Mutating a minibinder against 4-carboxymuconolactone decarboxylase

The target was 4-carboxymuconolactone decarboxylase from Actibacterium: MSNDKTTDWNNGLEVVDSVYGAGASGMMKGLEGSPFVHDTVAQLFGEVWKDPTISMRDKRLMVIGVTAGLGRMDLIETQIAGALANDELSEAELAEIPRFLMYYVGAGNASAVFQGIQTAKAKRRG

The starting binder was: SNYALIFLQFIGNDYQYLYEVLQEIFEVIKEQDDEKLNEYKEYPLEFFRELRQYIEDQQSDDPYTQAILELLDEMIAYVEERAAAYNQ

Here is the predicted structure of the unmutated complex.
């Protein structure tokens, strides 16, 4: 197994940008000495998000489902922003997501999903 | 930008844990050499300011809320002062 921390770190930063969009990894630069930040970047992103067994798009949909269950419109917005930056989801798919999720997370949480989608779309247009 | 929200994806709602991670990050920044700190200063400053605004906007009654805000203020001031001294 490779234990090259510098290679794992740089690979992880690239994956952060792939998931959340160009420049997203900026907040992590200079922080590789933090075990928390290092493991987040190198392991979560560089190994788990990068692993192609489940596509980035499918992983994103799973996280959207989790954050919908938590009612976190702000976290949903962040995921949708990444999906828009990567052209992962069509307008029809974006419209269907809250409709589908309502049956699993309830109308209030589905409304948070809808609002997070609309906010992310509005910010991208500007 | 979205720096604070990307970070919070991993921390969740545990304000005590967030405070502890911020302390860890602060110690890392204190140990950076001046050139590296100055080269990357804009990233932690943007992150800390966004996170501070986010925490303040939540108006949480969590007992760690004020400690987090004060720590973030200290971290911002530290980076600004050290970068300013380097560029004299």
């Amino acid at each position: 197994m490779s234990n090259d921390k510098t290679t794992d770190w740089n690979n992880g930063l690239e994956v952060v940008d792939s998931v959340y969009g160009a420049g997203a990894s900026g907040m992590m630069k200079g922080l590789e000495g933090s075990p928390f930040v290092h493991d987040t970047v190198a392991q979560l992103f560089g190994e788990v998000w990068k692993d192609p067994t489940i596509s980035m798009r499918d992983k994103r949909l799973m996280v959207i489902g989790v954050t919908a269950g938590l009612g976190r419109m702000d976290l949903i917005e962040t995921q949708i922003a990444g999906a828009l930056a990567n052209d992962e989801l069509s307008e029809a798919e974006l419209a269907e997501i809250p409709r589908f999720l309502m049956y699993y997370v309830g109308a209030g949480n589905a409304s948070a999903v809808f609002q997070g989608i609309q906010t992310a779309k509005a910010k991208r247009r500007g | 930008s979205n720096y604070a929200l990307i970070f919070l994806q991993f921390i969740g709602n545990d304000y005590q844990y967030l405070y502890e991670v911020l302390q860890e990050i602060f110690e890392v920044i204190k140990e950076q050499d001046d050139e590296k700190l100055n080269e990357y200063k804009e990233y932690p400053l943007e992150f800390f300011r966004e996170l501070r605004q986010y925490i303040e906007d939540q108006q949480s009654d969590d007992p760690y809320t004020q400690a987090i805000l004060e720590l973030l203020d200290e971290m911002i001031a530290y980076v600004e002062e050290r970068a300013a001294a380097y560029n004299q």

Every structure and every change in binding described here was computed by a model, and none was measured.

The first mutant was Q9H, in the binder's first helix, where the glutamine rested against target L75 and hydrogen-bonded to its backbone. Built from the starting design, this variant was predicted to be the stronger binder. H9 stayed beside L75, reached target T78 and formed a hydrogen bond with target Q79. A flat ring with polar nitrogens probably suited this partly greasy, partly polar patch. The mutant became the incumbent, the best design so far.

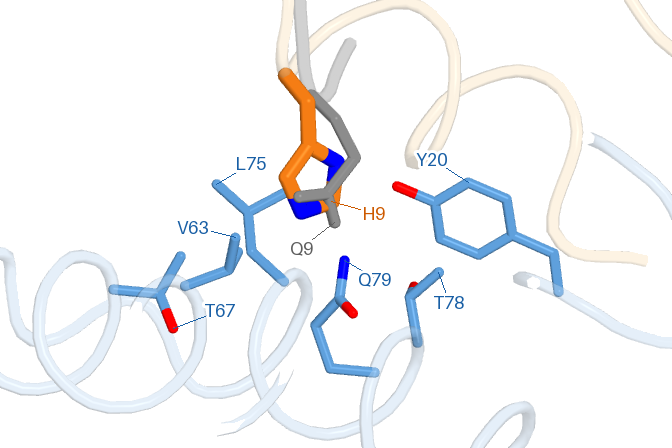
Q9H beside target L75, T78 and Q79, with the old side chain in gray, the new one in orange and target residues in blue. Only one of the repeated predictions is pictured each time, with dashes for its possible hydrogen bonds; the text follows the consensus of the predictions, so the two can differ.

V28L lengthened a valine in the second helix that lay against target L31, G33 and S34. Taking on this mutation brought a large loss of predicted binding. The model could not place the binder with confidence, leaving no contacts to inspect. Leucine may have reached too far for a position so close to the target's loop.

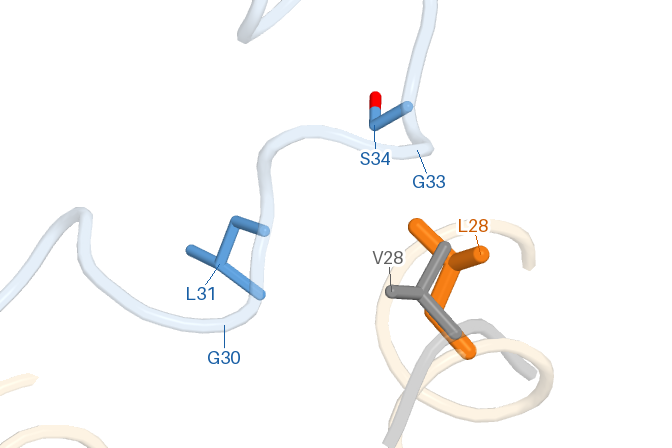
V28L with target G30, L31, G33 and S34.

L5A trimmed a first-helix leucine that leaned on target D74. The complex was expected to form far less readily, and no reliable arrangement of the two proteins emerged. Perhaps a lone methyl group covered too little of the target here.

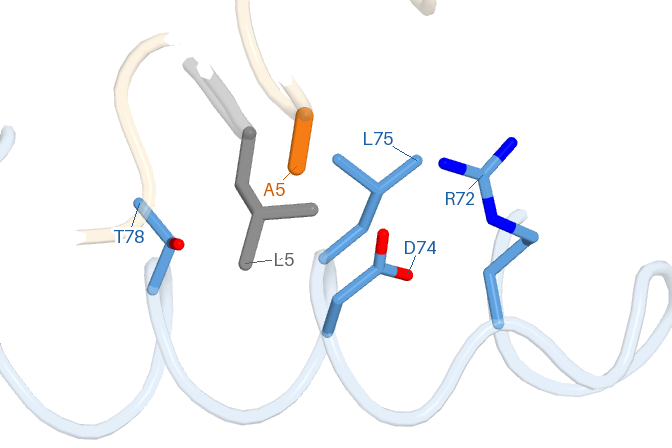
L5A with target R72, D74, L75 and T78.

F10L replaced a first-helix phenylalanine that touched target F36, T40, L44 and F45. The variant came out as a weaker predicted binder than the incumbent. L10 kept only T40 and L44, and the binder's neighboring H9 lost target T78 and Q79. In this setting, the smaller side chain seemed to give up aromatic contacts and unsettle the histidine too.

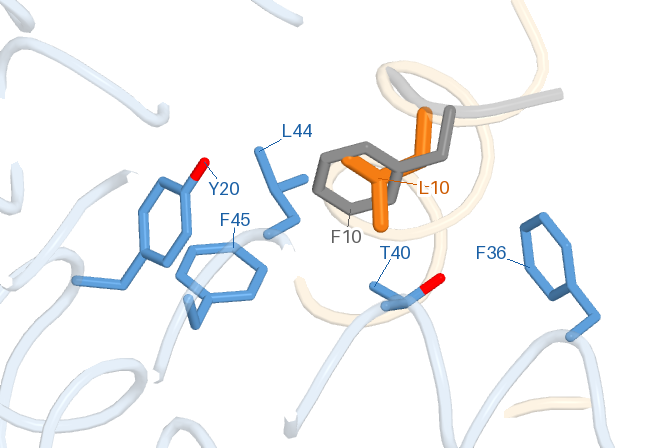
F10L with target F36, T40, L44 and F45.

I11Y+V21F put aromatic rings in the first and second helices, replacing two residues that both touched target F36. The modelled result was a steep loss of binding, with no trustworthy structure for the complex. Crowding around F36 was a plausible cause, but neither mutation was tested alone.

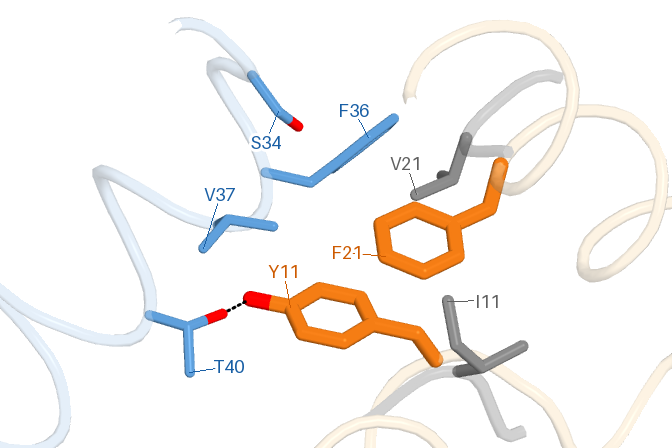
I11Y+V21F with target S34, F36, V37 and T40.

I25L rearranged a second-helix side chain that sat against target L31 and V37. The proteins were predicted to associate much less readily, and the model found no convincing way to fit them together. Leucine is the same size as isoleucine but branches farther from the backbone, so shape probably mattered as well as greasiness.

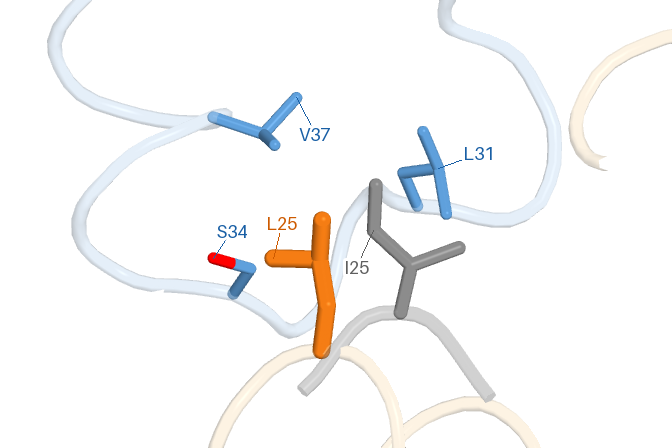
I25L with target L31, S34 and V37.

P44H changed a third-helix proline that had no consistent contact with the target. This variant was computed to be the stronger binder by a wide margin. H44 met target L31, while in the binder's first helix Y3 gained target G23, I6 gained target F45 and F7 gained target M28. Besides adding a contact, replacing proline may have relaxed the helix and let the whole binder sit better. The incumbent now carried Q9H+P44H.

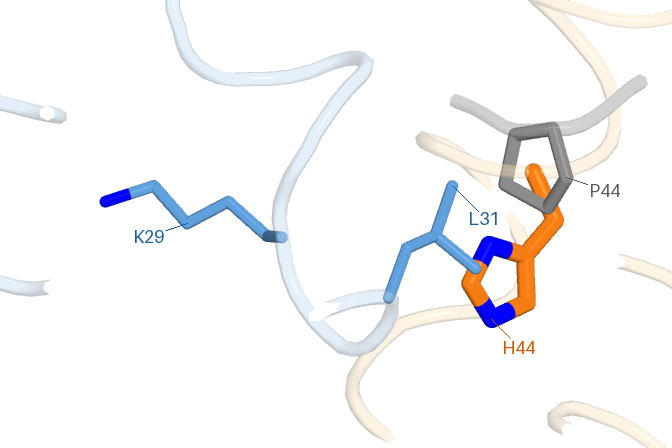
P44H with target K29 and L31.

I25Y returned to the isoleucine facing target L31 and V37. Adopting it cost a great deal of predicted binding. Y25 kept both partners and added target S34 and F36, but the first helix lost its new contacts with target G23, F45 and M28. The ring may have propped the binder out of position. Together with I25L, this suggested a site fitted closely to isoleucine.

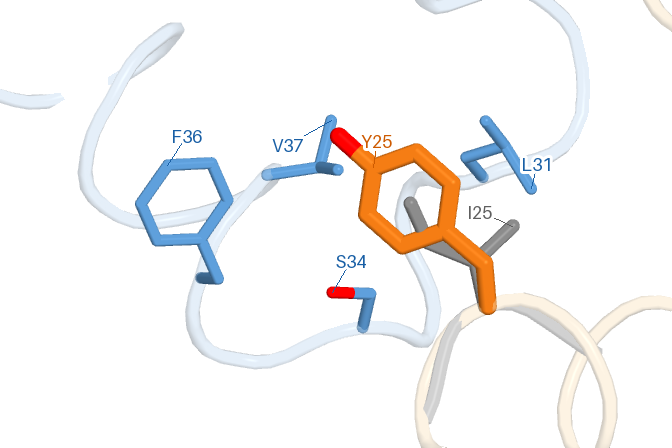
I25Y with target L31, S34, F36 and V37.

E24L removed a second-helix glutamate that lay along target S34 and P35 and hydrogen-bonded to S34 and the backbone of target F36. The modelled complex formed less readily. L24 made no lasting contact with the target. A carboxylate can accept hydrogen bonds from the exposed backbone at the start of a target helix, and leucine presumably had nothing to offer in their place.

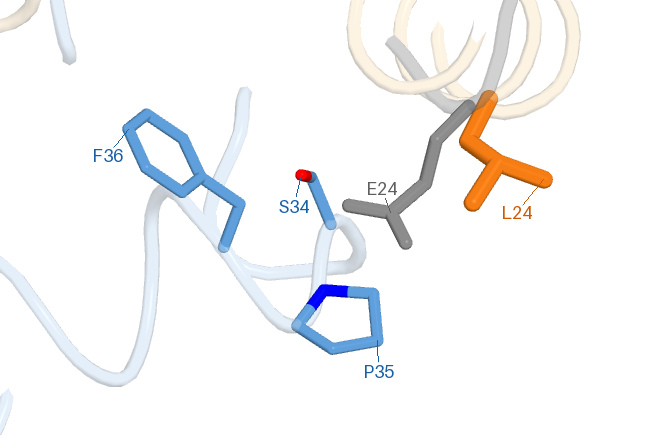
E24L with target S34, P35 and F36.

L5P revisited the leucine beside target D74. The variant was predicted to be neither stronger nor weaker, and the incumbent stayed. P5 still touched D74, and the binder's I6 picked up target T78, although first-helix contacts with target G23, F45 and M28 slipped away. Proline is often tolerated near the start of a helix, and its ring may have supplied cover that alanine lacked.

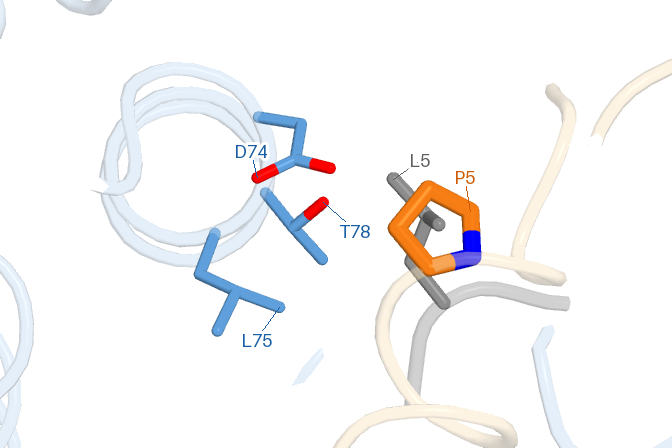
L5P with target D74, L75 and T78.

F7Q made a polar residue of the first-helix phenylalanine nestled among target M27, M28, F36, V37 and T40. The expected result was a loss of binding. Q7 left that pocket for target L75, and the binder's N13 lost its hydrogen bond to target R72. An amide was probably a poor substitute for a ring in such hydrophobic surroundings.

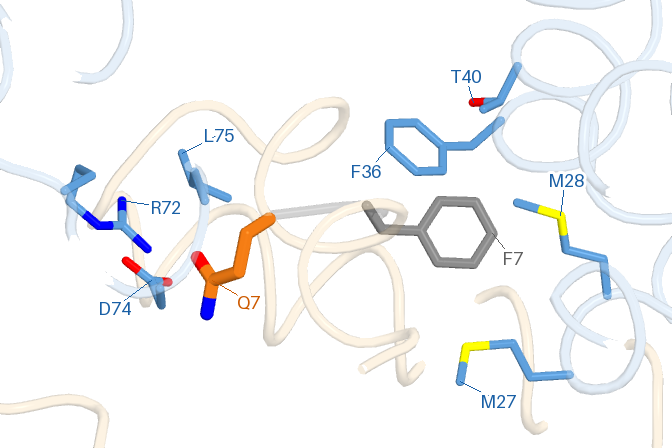
F7Q with target M27, M28, F36, T40 and L75.

Y3W+V28T changed two helices at once. The binder's Y3 had hydrogen-bonded to the backbone of target A22 and touched target G23, A24 and M27, while its V28 lay against target G33 and S34. The complex was predicted to form less readily. W3 shifted to target M27 and M28 without the hydrogen bond, and the binder's F7 lost M28 and target V37. T28 touched target L31 and G33 and bonded to the S34 backbone. This mutant alone could not show which mutation was responsible.

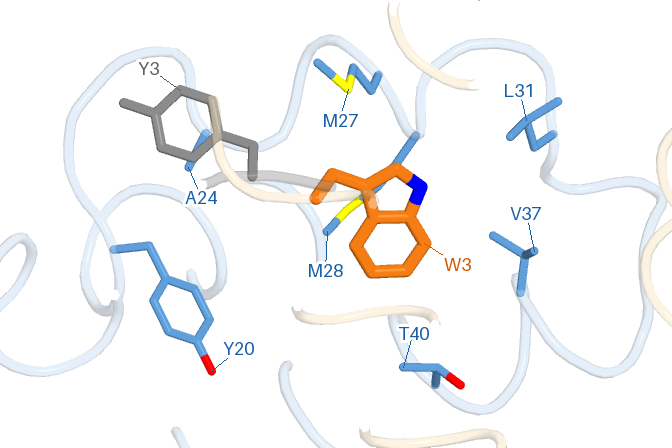
Y3W with target Y20, A24, M27 and M28.

A4L enlarged a first-helix alanine that only grazed target M27. In the model, this variant was much the weaker binder. L4 made fuller contact with M27, but the binder's F7 lost target M28 and V37, and its N13 lost the hydrogen bond to target R72. The extra bulk likely acted as a wedge, gaining a local contact at the expense of better ones.

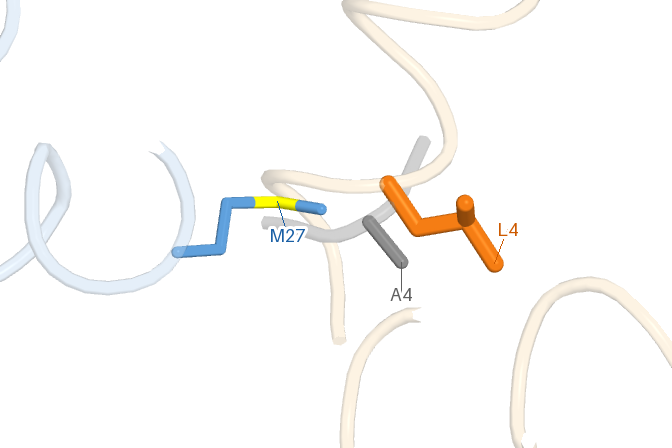
A4L with target M27.

V28T was then tried by itself, replacing the valine beside target G33 and S34. It made no real difference to predicted binding and was not kept. T28 again touched target L31 and G33 and hydrogen-bonded to the S34 backbone. Threonine has nearly the shape of valine, which may explain why it fitted where leucine had not. The result also pointed to Y3W as the likely source of the earlier pair's loss.

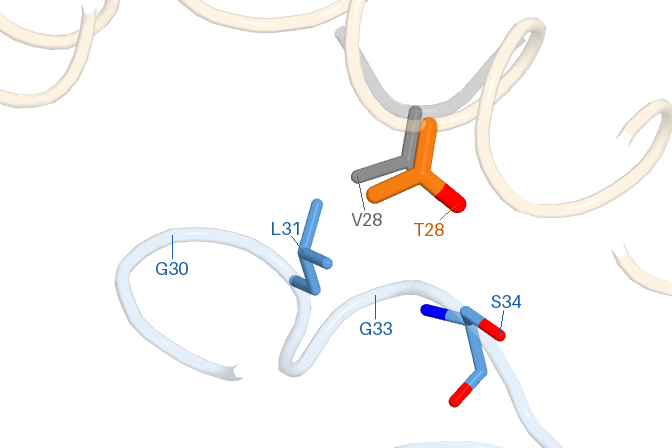
V28T with target G30, L31, G33 and S34.

Y40S shrank a third-helix tyrosine that rested on target K29 and G30. The complex was expected to form about as readily, so the incumbent held. S40 only brushed those residues, and the binder's first helix gained target G26 while losing target G23, F45 and M28. The tyrosine's contacts with this loop apparently contributed little.

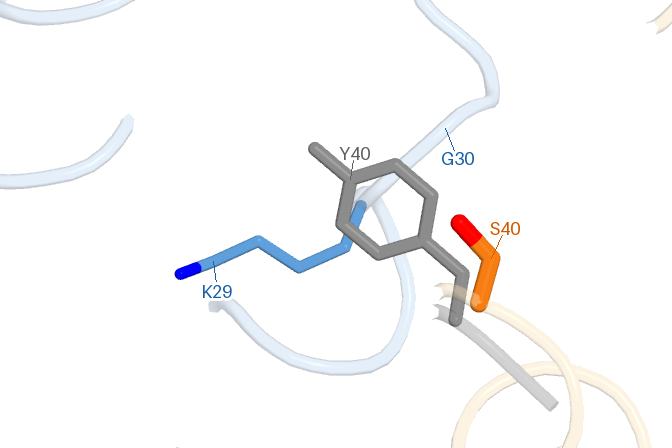
Y40S with target K29 and G30.

Y3L+N13L replaced two hydrogen-bonding residues: the tyrosine that bonded to the target's A22 backbone and touched its G23, A24 and M27, and a loop asparagine that bonded to target R72. The variant was the weaker binder in the prediction. L3 kept A24 and M27, and L13 lay against R72, but both hydrogen bonds were gone. Losing either could have hurt, and their effects could not be separated.

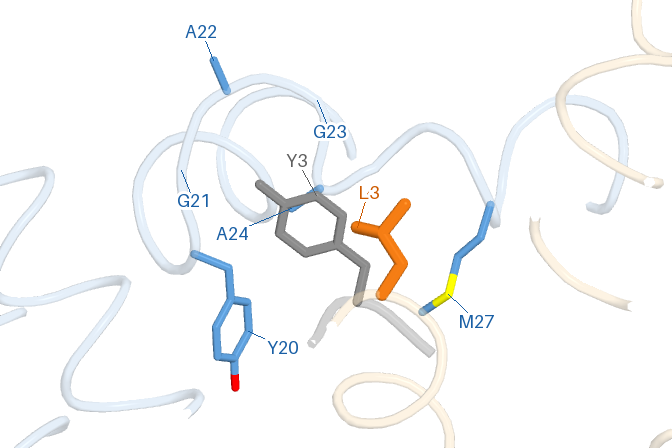
Y3L with target A22, G23, A24 and M27.

Y3A cut the same tyrosine back to a methyl group, with no other mutation. The computed result was a loss of binding. A3 touched only target M27, while the binder's I6 lost target F45 and its F7 lost target M28 and V37. Those contacts had also vanished in the mutants carrying tryptophan or leucine here, suggesting that tyrosine helped seat the first helix.

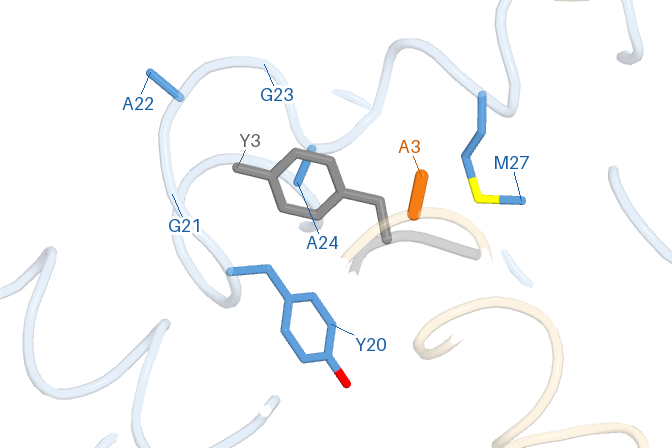
Y3A with target A22, G23, A24 and M27.

F10L was tried again, now on the incumbent carrying P44H, in which the phenylalanine touched only target T40 and L44. This time the complex was predicted to form more readily. L10 kept both contacts and added target F36, and the binder's H9 held on to target T78 and Q79. P44H had apparently shifted the fit enough for leucine to suit the site better than the ring did. F10L joined the incumbent.

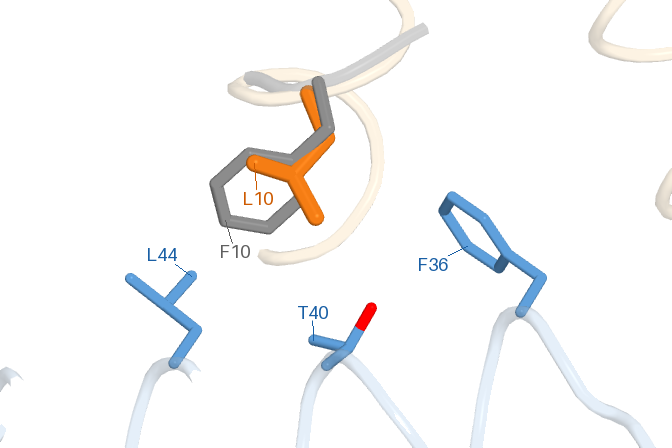
F10L with target F36, T40 and L44.

Q32L+Y78E changed a loop glutamine that hydrogen-bonded to the backbone of target G30, along with a fourth-helix tyrosine that had no regular contact with the target. The variant was predicted to bind more strongly and became the incumbent. L32 rested against G30, and E78 stayed clear of the target. The binder's V28 regained target L31 and its H44 formed a hydrogen bond to the backbone of target K29, while its F47 lost L31. A snugger fit around this target loop may have helped, but neither mutation could be credited alone.

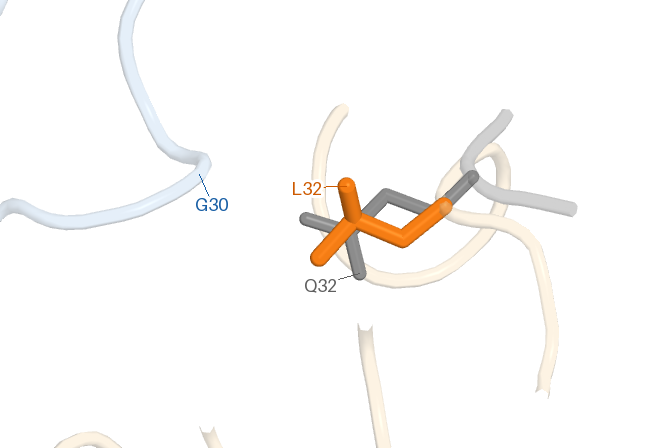
Q32L with target G30.

The best design overall carried Q9H+F10L+Q32L+P44H+Y78E. It had a confidently modelled interface and was predicted to bind far better than the starting design.

Its sequence was: SNYALIFLHLIGNDYQYLYEVLQEIFEVIKELDDEKLNEYKEYHLEFFRELRQYIEDQQSDDPYTQAILELLDEMIAEVEERAAAYNQ

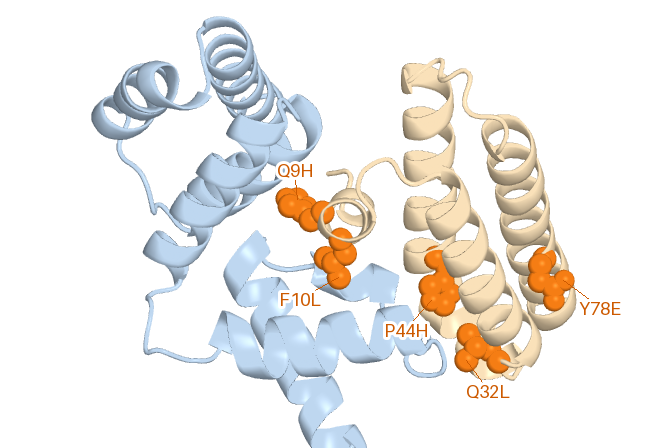
The final complex, with the target in pale blue, the binder in pale orange and side chains that differ from the start as orange spheres.

For this target, the predictions favored a hydrophobic center with well-placed hydrogen bonds around it. On the binder's first helix, that meant phenylalanine at 7 in the pocket around target M27, M28 and F36, tyrosine at 3 near target A24, and histidine at 9 reaching target Q79. Position 4 did better small, while position 5 accepted leucine or proline but not alanine. Leucine was preferred at 10 only once histidine occupied 44, so a rejected mutation can deserve another try after the fit has changed.

Along the target's stretch from K29 to V37, the predictions favored binder glutamate at 24, isoleucine at 25, a compact valine or threonine at 28, and histidine at 44, the mutation with the largest gain. Leucine at 32 and glutamate at 78 were supported only as a pair, and the ring at 40 was dispensable. The main things to avoid were extra bulk at binder positions 4, 25 and 28, rings at 11 and 21 together, a polar side chain like glutamine at 7, and the loss of the hydrogen bonds made by 24.